# Changes to a minibinder against an archaeal Lrp/AsnC family transcriptional regulator

Target sequence: MRLMDTIDLDIMKAIETVSPKRSISPVKVNEVLKLDEVELGDRLLKLRKSGHVDILINDYPSSLTLPNAISKVFVTELGRKTLKEKG

Starting binder sequence: SLSIDELIALINEIIPILQKQAAILEKMNAAGDRDPAIRSSIDNSLDDIDKQMNAIEAEAKKHRDLAARKRFEKSMSKLEDHFNKVAVLLAQ

Co-folded model of the target and the binder:
Amino acid sequence: MRLMDTIDLDIMKAIETVSPKRSISPVKVNEVLKLDEVELGDRLLKLRKSGHVDILINDYPSSLTLPNAISKVFVTELGRKTLKEKG
Amino acid sequence: SLSIDELIALINEIIPILQKQAAILEKMNAAGDRDPAIRSSIDNSLDDIDKQMNAIEAEAKKHRDLAARKRFEKSMSKLEDHFNKVAVLLAQ
């Protein structure tokens, strides 16, 4: 995890804290994080590419989706391992 | 196959089960009561409910009416909130 910063770790911690067993809307996670929604969406795409989270894309607008259409997020086993090593 | 409204009705049947489980866990956690039989029973119930939620979501995806799908999304989100509350309490 050499490219992960503290904000990326905080995002994964918040997801795990709010929803440890199921995927969840990133809009609901952001009620805790209070990040800019465009920035959150960009960071989630990078975390998905690196394998630390899974995401789902919604094909219609919703109050539960980010501007980049991400509708669900979940921390992977790799993400949880990284949180233990760096958190 | 079930209509969107029938799927929402199933969601509404599950929510009170989760509400009761959360209330039980809140009282147990506040009292320091770590009874493994009750906690295991709730954990097994969550696994069952998770499977039902996945099946309900899969069935909802077969429907093409966007307005109905948005009503479903709102109901499923409420169910997910109750599920997550129990899961968090169980992890304490």
């Amino acid at each position: 995890m050499r490219l992960m910063d503290t904000i990326d770790l905080d995002i994964m911690k918040a997801i795990e804290t709010v929803s440890p067993k199921r995927s969840i809307s990133p809009v609901k996670v952001n009620e805790v994080l209070k990040l800019d929604e465009v920035e959150l969406g960009d960071r989630l795409l990078k975390l998905r590419k690196s394998g630390h989270v899974d995401i789902l894309i919604n094909d219609y607008p919703s109050s539960l989706t980010l501007p980049n259409a991400i509708s669900k997020v979940f921390v992977t086993e790799l993400g949880r391992k990284t949180l233990k090593e760096k958190g | 196959s079930l209509s969107i409204d029938e799927l929402i009705a199933l969601i509404n049947e599950i929510i009170p089960i989760l509400q009761k489980q959360a209330a039980i866990l809140e009282k147990m956690n506040a009292a320091g009561d770590r009874d493994p039989a009750i906690r295991s029973s709730i954990d097994n119930s969550l696994d069952d409910i998770d499977k039902q939620m996945n099946a309900i979501e899969a069935e909802a995806k077969k429907h093409r009416d966007l307005a109905a799908r948005k009503r479903f999304e709102k109901s499923m989100s409420k169910l997910e909130d109750h599920f997550n509350k129990v899961a968090v309490l169980l992890a304490q």

All structures and effects described here were predicted by a model rather than measured, and real binding may differ.

## p.Ser77Tyr

The change p.Ser77Tyr gave a predicted loss. Ser77, on binder helix 3, had formed hydrogen bonds with target Lys28, including one involving the backbone. The mutant could not be placed reliably on the target, perhaps because an aromatic ring was too large for such a close polar contact.

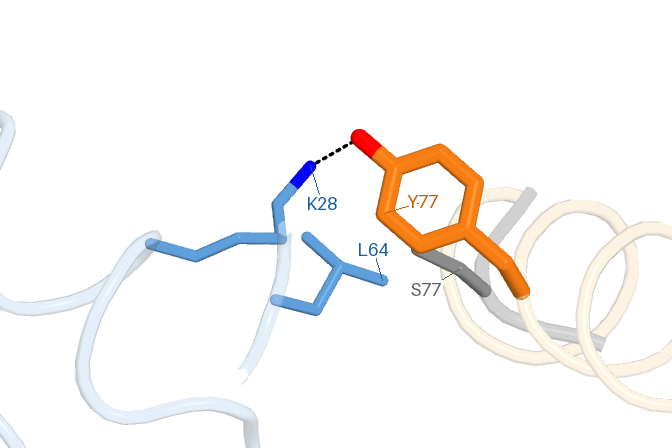
The p.Ser77Tyr change near target Lys28 and Leu64, with the old side chain in gray, the new one in orange and target residues in blue. Each close-up shows one of several predicted models, with close polar atoms joined by dashes; the text follows the consensus of the predictions, so the two can differ.

## p.Glu73Val + p.Val88Leu

Computed binding went down with p.Glu73Val + p.Val88Leu, both on helix 3. Binder Glu73 had hydrogen-bonded to target Ser62 and rested against Leu64, while binder Val88 had only grazed target Thr17, Val18 and Pro20. No dependable complex emerged. A valine side chain could not preserve the hydrogen bond, a plausible cause, although the two changes were not separated.

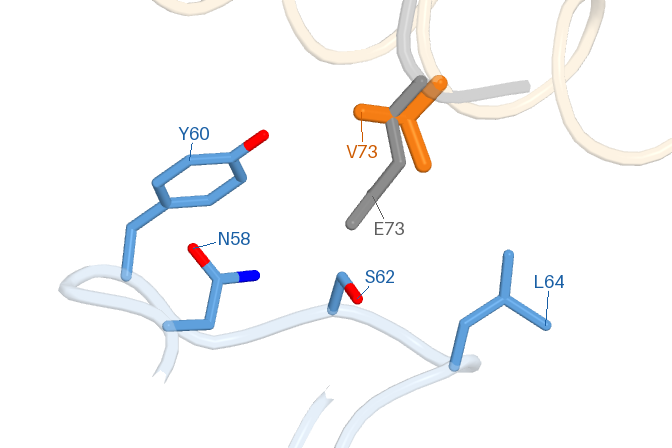
The p.Glu73Val change with target Asn58, Tyr60, Ser62 and Leu64.

## p.Glu80Asp + p.Val88Trp

The mutant p.Glu80Asp + p.Val88Trp underperformed badly in silico. Glu80, on binder helix 3, had formed a salt bridge with target Lys72. Aspartate kept the charge but was one carbon shorter and may have fallen out of reach, while tryptophan may have crowded the edge of the interface. The mutant's placement was too uncertain to check either idea.

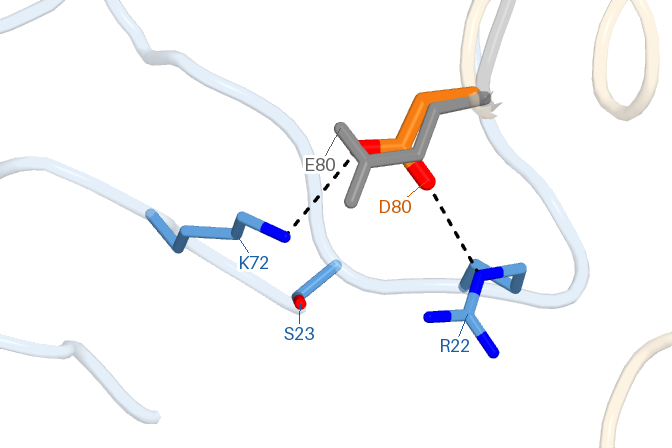
The p.Glu80Asp change with target Arg22, Ser23 and Lys72.

## p.Met53Leu

The change p.Met53Leu was computed to be about neutral. At this position on binder helix 2, methionine and leucine both lay against target Arg22, suggesting that either medium-sized hydrophobic side chain could support the arginine. The parent sequence, meaning the best design so far, retained Met53.

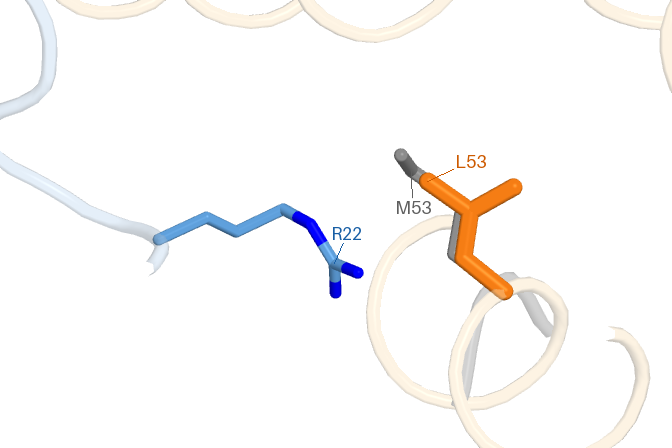
The p.Met53Leu change beside target Arg22.

## p.Asn84Asp

A predicted gain followed p.Asn84Asp. On binder helix 3, both the old asparagine and the new aspartate touched target Ser19 and hydrogen-bonded to it, so the contacts alone did not explain the difference. A carboxylate may have accepted that bond more strongly, or suited the positive charge of nearby target Lys21 and Arg22. Asp84 became part of the parent sequence.

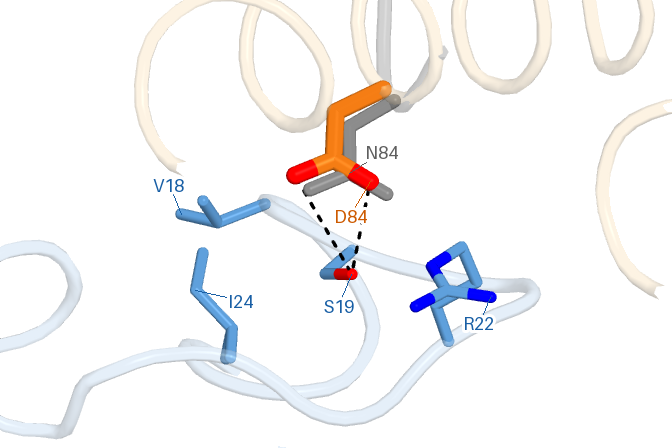
The p.Asn84Asp change with target Val18, Ser19, Arg22 and Ile24.

## p.Asp84Lys + p.Ala87Met

Computed binding fell sharply with p.Asp84Lys + p.Ala87Met. Binder Asp84 had bonded to target Ser19, and Ala87, one helical turn further along, had nestled against target Pro20 and Lys21. The model found no convincing arrangement for the mutant. Lysine may have been repelled by this basic loop, and methionine may have needed more room than alanine had occupied.

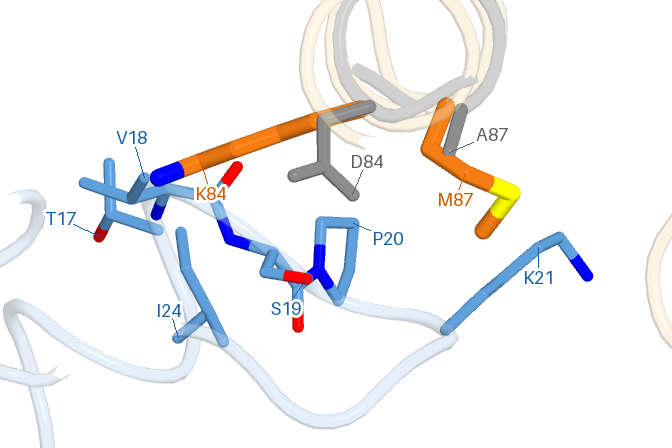
The p.Asp84Lys + p.Ala87Met mutant laid onto the parent's pose, with target Thr17 through Lys21 and Ile24.

## p.Leu46Trp + p.Ala87Asp

The pair p.Leu46Trp + p.Ala87Asp was computed to be highly unfavorable. Binder Leu46, on helix 2, and Ala87, on helix 3, had both contacted target Lys21, with Ala87 also meeting Pro20. The mutant had no well-defined binding mode. Proline and the stem of lysine offer nonpolar surfaces, so added bulk or a partly buried carboxylate could have spoiled the fit.

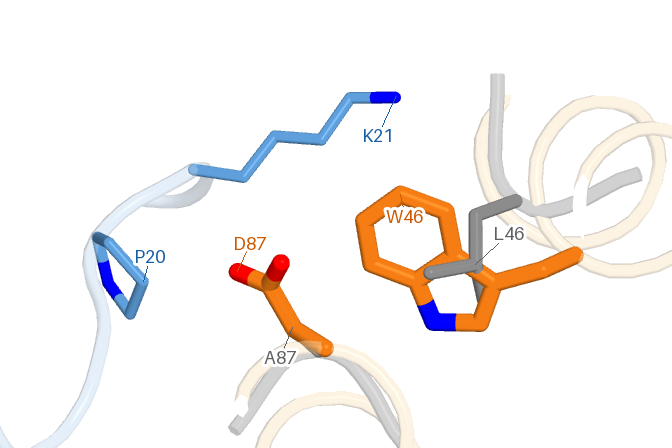
The p.Leu46Trp + p.Ala87Asp changes around target Pro20 and Lys21.

## p.Asp50Ser + p.Lys70Leu

The mutant p.Asp50Ser + p.Lys70Leu outperformed the parent sequence in silico. On binder helix 2, the salt bridge from Asp50 to target Arg22 gave way to hydrogen bonds between Ser50 and that arginine, one involving the backbone. On helix 3, Lys70 had only brushed target Tyr60 and Pro61 in the parent, whereas Leu70 settled against Tyr60.

Leucine plausibly gave the aromatic ring a better hydrophobic partner, and the small serine may have fitted Arg22 more closely. Neither change was tested alone, so neither could take the credit. Both were carried forward alongside Asp84.

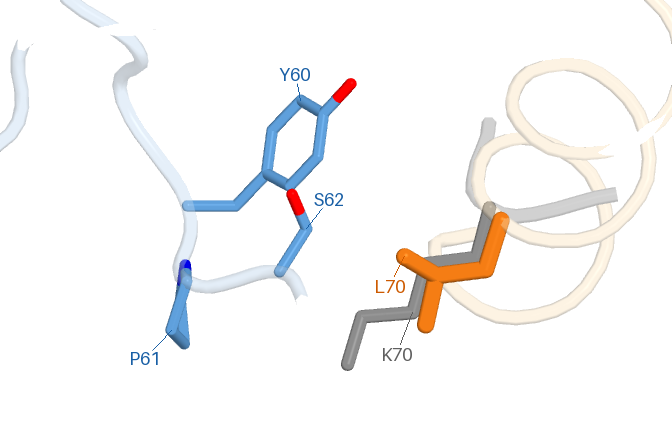
The p.Lys70Leu change with target Tyr60, Pro61 and Ser62.

## p.Leu46Tyr + p.Phe83Ala

A large predicted loss came with p.Leu46Tyr + p.Phe83Ala. Binder Leu46 had leaned on target Lys21, and Phe83, on helix 3, had covered both Lys21 and Arg22. The mutant could not be positioned with confidence. Removing the phenyl ring probably left a gap, which a tyrosine on the neighboring helix may have been poorly placed to fill.

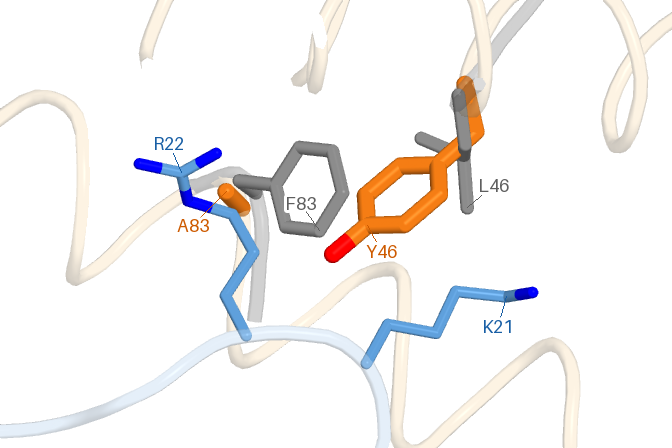
The p.Leu46Tyr + p.Phe83Ala mutant laid onto the parent's pose, with target Lys21 and Arg22.

## p.Leu46Phe + p.Glu73Arg

With p.Leu46Phe + p.Glu73Arg, computed binding dropped steeply. In the parent, binder Leu46 met target Lys21, while binder Glu73 hydrogen-bonded to target Tyr60 and Ser62 and touched Leu64. No trustworthy complex was obtained. Arginine replaced a hydrogen bond acceptor with a longer, positive donor, which may have mismatched this loop, although the phenylalanine could also have contributed.

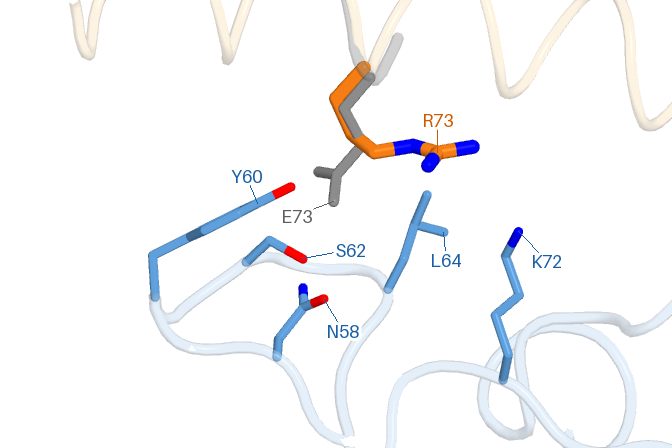
The p.Glu73Arg change laid onto the parent's pose, with target Asn58, Tyr60, Ser62, Leu64 and Lys72.

## p.Glu73Trp

The single change p.Glu73Trp was computed to be strongly unfavorable. It removed the binder carboxylate that had bonded to target Tyr60 and Ser62, and left the binding geometry unresolved. This mutant showed that position 73 mattered in its own right. Together with the valine and arginine mutants, it suggested a need for glutamate's hydrogen bonds, though tryptophan's size may have added to the damage.

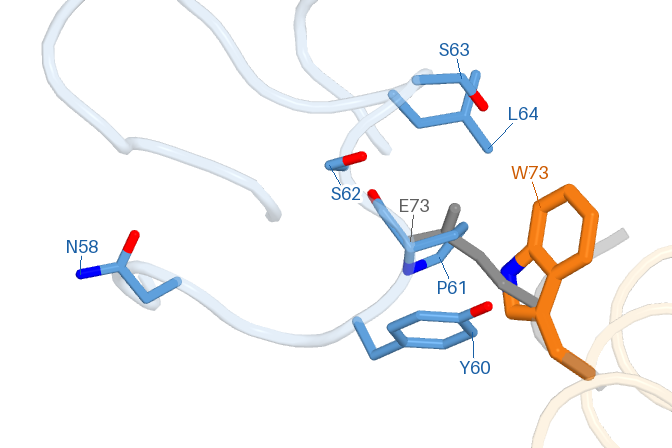
The p.Glu73Trp change with target Asn58 and Tyr60 through Leu64.

## p.Leu66Met + p.Glu80Trp

The mutant p.Leu66Met + p.Glu80Trp underperformed by a wide margin in silico. On binder helix 3, Leu66 had rested on target Tyr60, and Glu80 had by now formed salt bridges with both target Lys28 and Lys72. The mutant lacked a reliable placement. Losing these charge pairs seemed a likelier cause than the mild exchange of leucine for methionine, but neither was isolated.

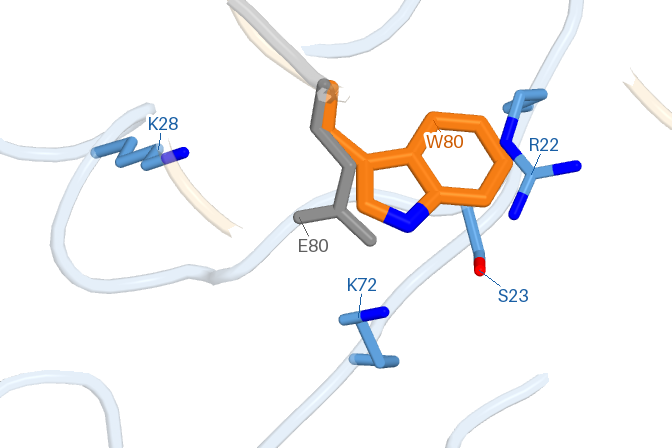
The p.Glu80Trp change laid onto the parent's pose, with target Arg22, Ser23, Lys28 and Lys72.

## p.Leu66Asn

The change p.Leu66Asn produced a predicted loss. Binder Leu66 had lain against target Tyr60, but Asn66 made no consistent contact with the target. Binder Arg69 gained a contact with the tyrosine, evidently without making up the difference. The polar amide was probably a poorer partner for the ring than leucine's hydrocarbon.

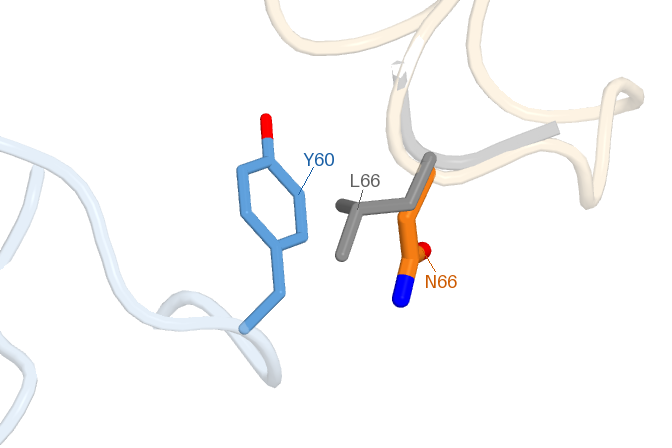
The p.Leu66Asn change beside target Tyr60.

## p.Met53Gln

Computed binding went far down with p.Met53Gln. Binder Met53 had supported target Arg22, and with glutamine there the model no longer settled on a clear complex. Glutamine resembles methionine in length but ends in a polar group. Since leucine had been tolerated in an earlier parent, hydrophobic character appeared to matter more here than exact shape.

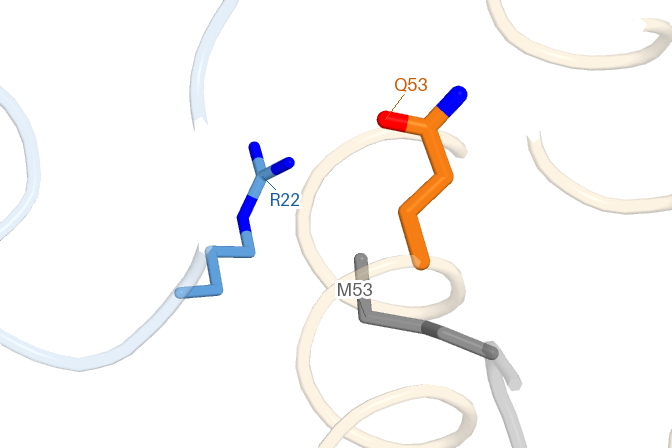
The p.Met53Gln change beside target Arg22.

## p.Glu57Leu + p.Glu73Arg

The combination p.Glu57Leu + p.Glu73Arg brought a large predicted loss. Glu57, on binder helix 2, had formed salt bridges with target Arg22 and Lys72, while binder Glu73 had engaged target Tyr60, Ser62 and Leu64. The mutant's orientation was uncertain. Removing two negative charges and adding a positive one probably worked against this basic surface.

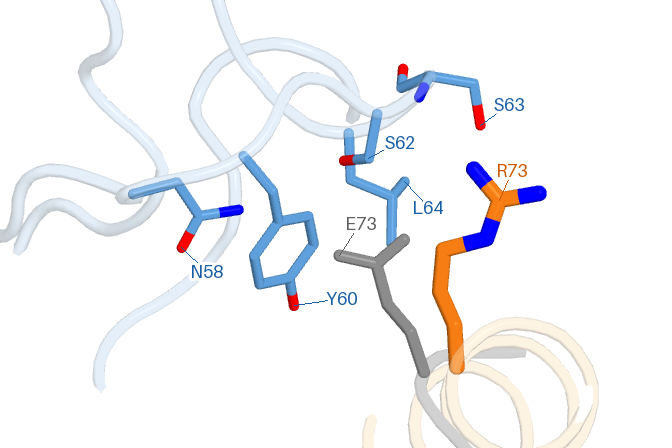
The p.Glu73Arg change laid onto the parent's pose, with target Asn58, Tyr60, Ser62, Ser63 and Leu64.

## p.Met53Trp + p.Val88Asn

In silico, p.Met53Trp + p.Val88Asn greatly underperformed the parent sequence. Binder Met53 had contacted target Arg22, and in this parent binder Val88 sat against target Pro20. No credible pose was found. Tryptophan, though hydrophobic, may have been too large beside the arginine, and asparagine may have weakened the nonpolar contact with the proline.

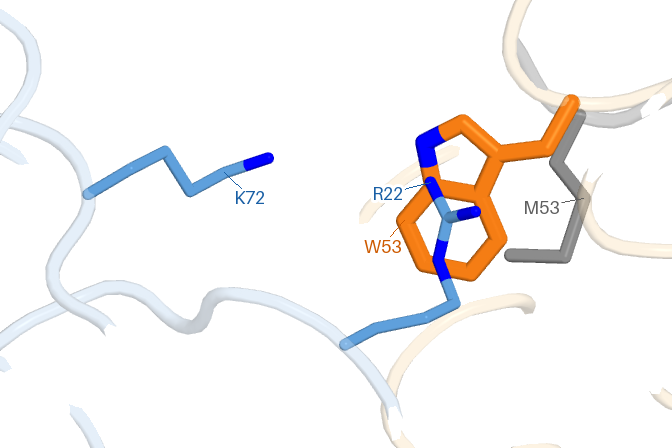
The p.Met53Trp change laid onto the parent's pose, with target Arg22 and Lys72.

## p.Asn54Trp + p.Glu57Trp

The pair p.Asn54Trp + p.Glu57Trp was computed to be very unfavorable. On binder helix 2, Asn54 had hydrogen-bonded to target Arg22, and Glu57 had paired with both Arg22 and Lys72. The mutant yielded no dependable interface. Two large rings probably dismantled the polar network around the arginine and crowded the space it occupied.

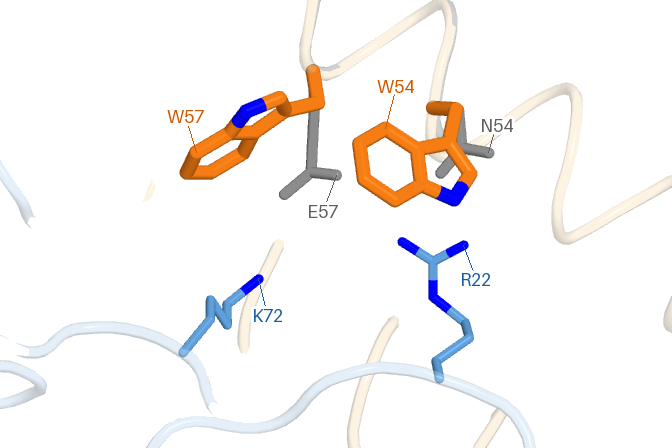
The p.Asn54Trp + p.Glu57Trp changes with target Arg22 and Lys72.

## p.Asp50Ser + p.Lys70Leu + p.Asn84Asp

The best design overall carried p.Asp50Ser + p.Lys70Leu + p.Asn84Asp. It showed a large predicted gain over the starting binder, and its interface was modelled with confidence.

Final binder sequence: SLSIDELIALINEIIPILQKQAAILEKMNAAGDRDPAIRSSIDNSLDDISKQMNAIEAEAKKHRDLAARLRFEKSMSKLEDHFDKVAVLLAQ

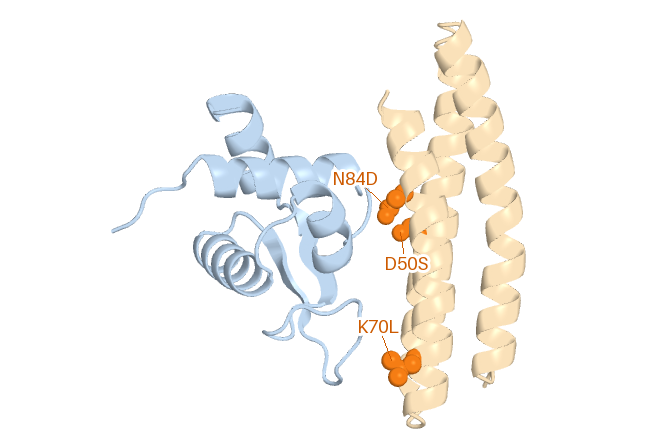
The whole final complex, with the target in pale blue, the binder in pale orange and the side chains of Ser50, Leu70 and Asp84 as orange spheres.

## What the predictions favored

The predictions favored an acidic face on binder helices 2 and 3 opposite the target's basic residues. Binder Asp43 paired with target Lys21, Glu57 with Arg22 and Lys72, Glu80 with Lys28 and Lys72, and Asp81 with Lys28, although Asp43 and Asp81 were never varied. Hydrogen bonds linked binder Ser50 and Asn54 to target Arg22, Glu73 to Tyr60 and Ser62, Ser77 to Lys28, and Asp84 to Ser19.

The preferred design also supplied hydrophobic side chains of fitting size. Binder Leu46, Phe83, the small Ala87 and Val88 lined the target loop from Pro20 to Arg22, with methionine or leucine serving at binder position 53. Leucines at binder positions 66 and 70 met target Tyr60.

The predictions argued against polar amides at binder positions 53 and 66, and against large aromatic residues at 73 and 77. With less certainty, because the changes came in pairs, they also disfavored aromatic residues at 46, 54, 57 and 80, positive charge at 73 or 84, shortening Glu80, enlarging Ala87 and removing the ring of Phe83.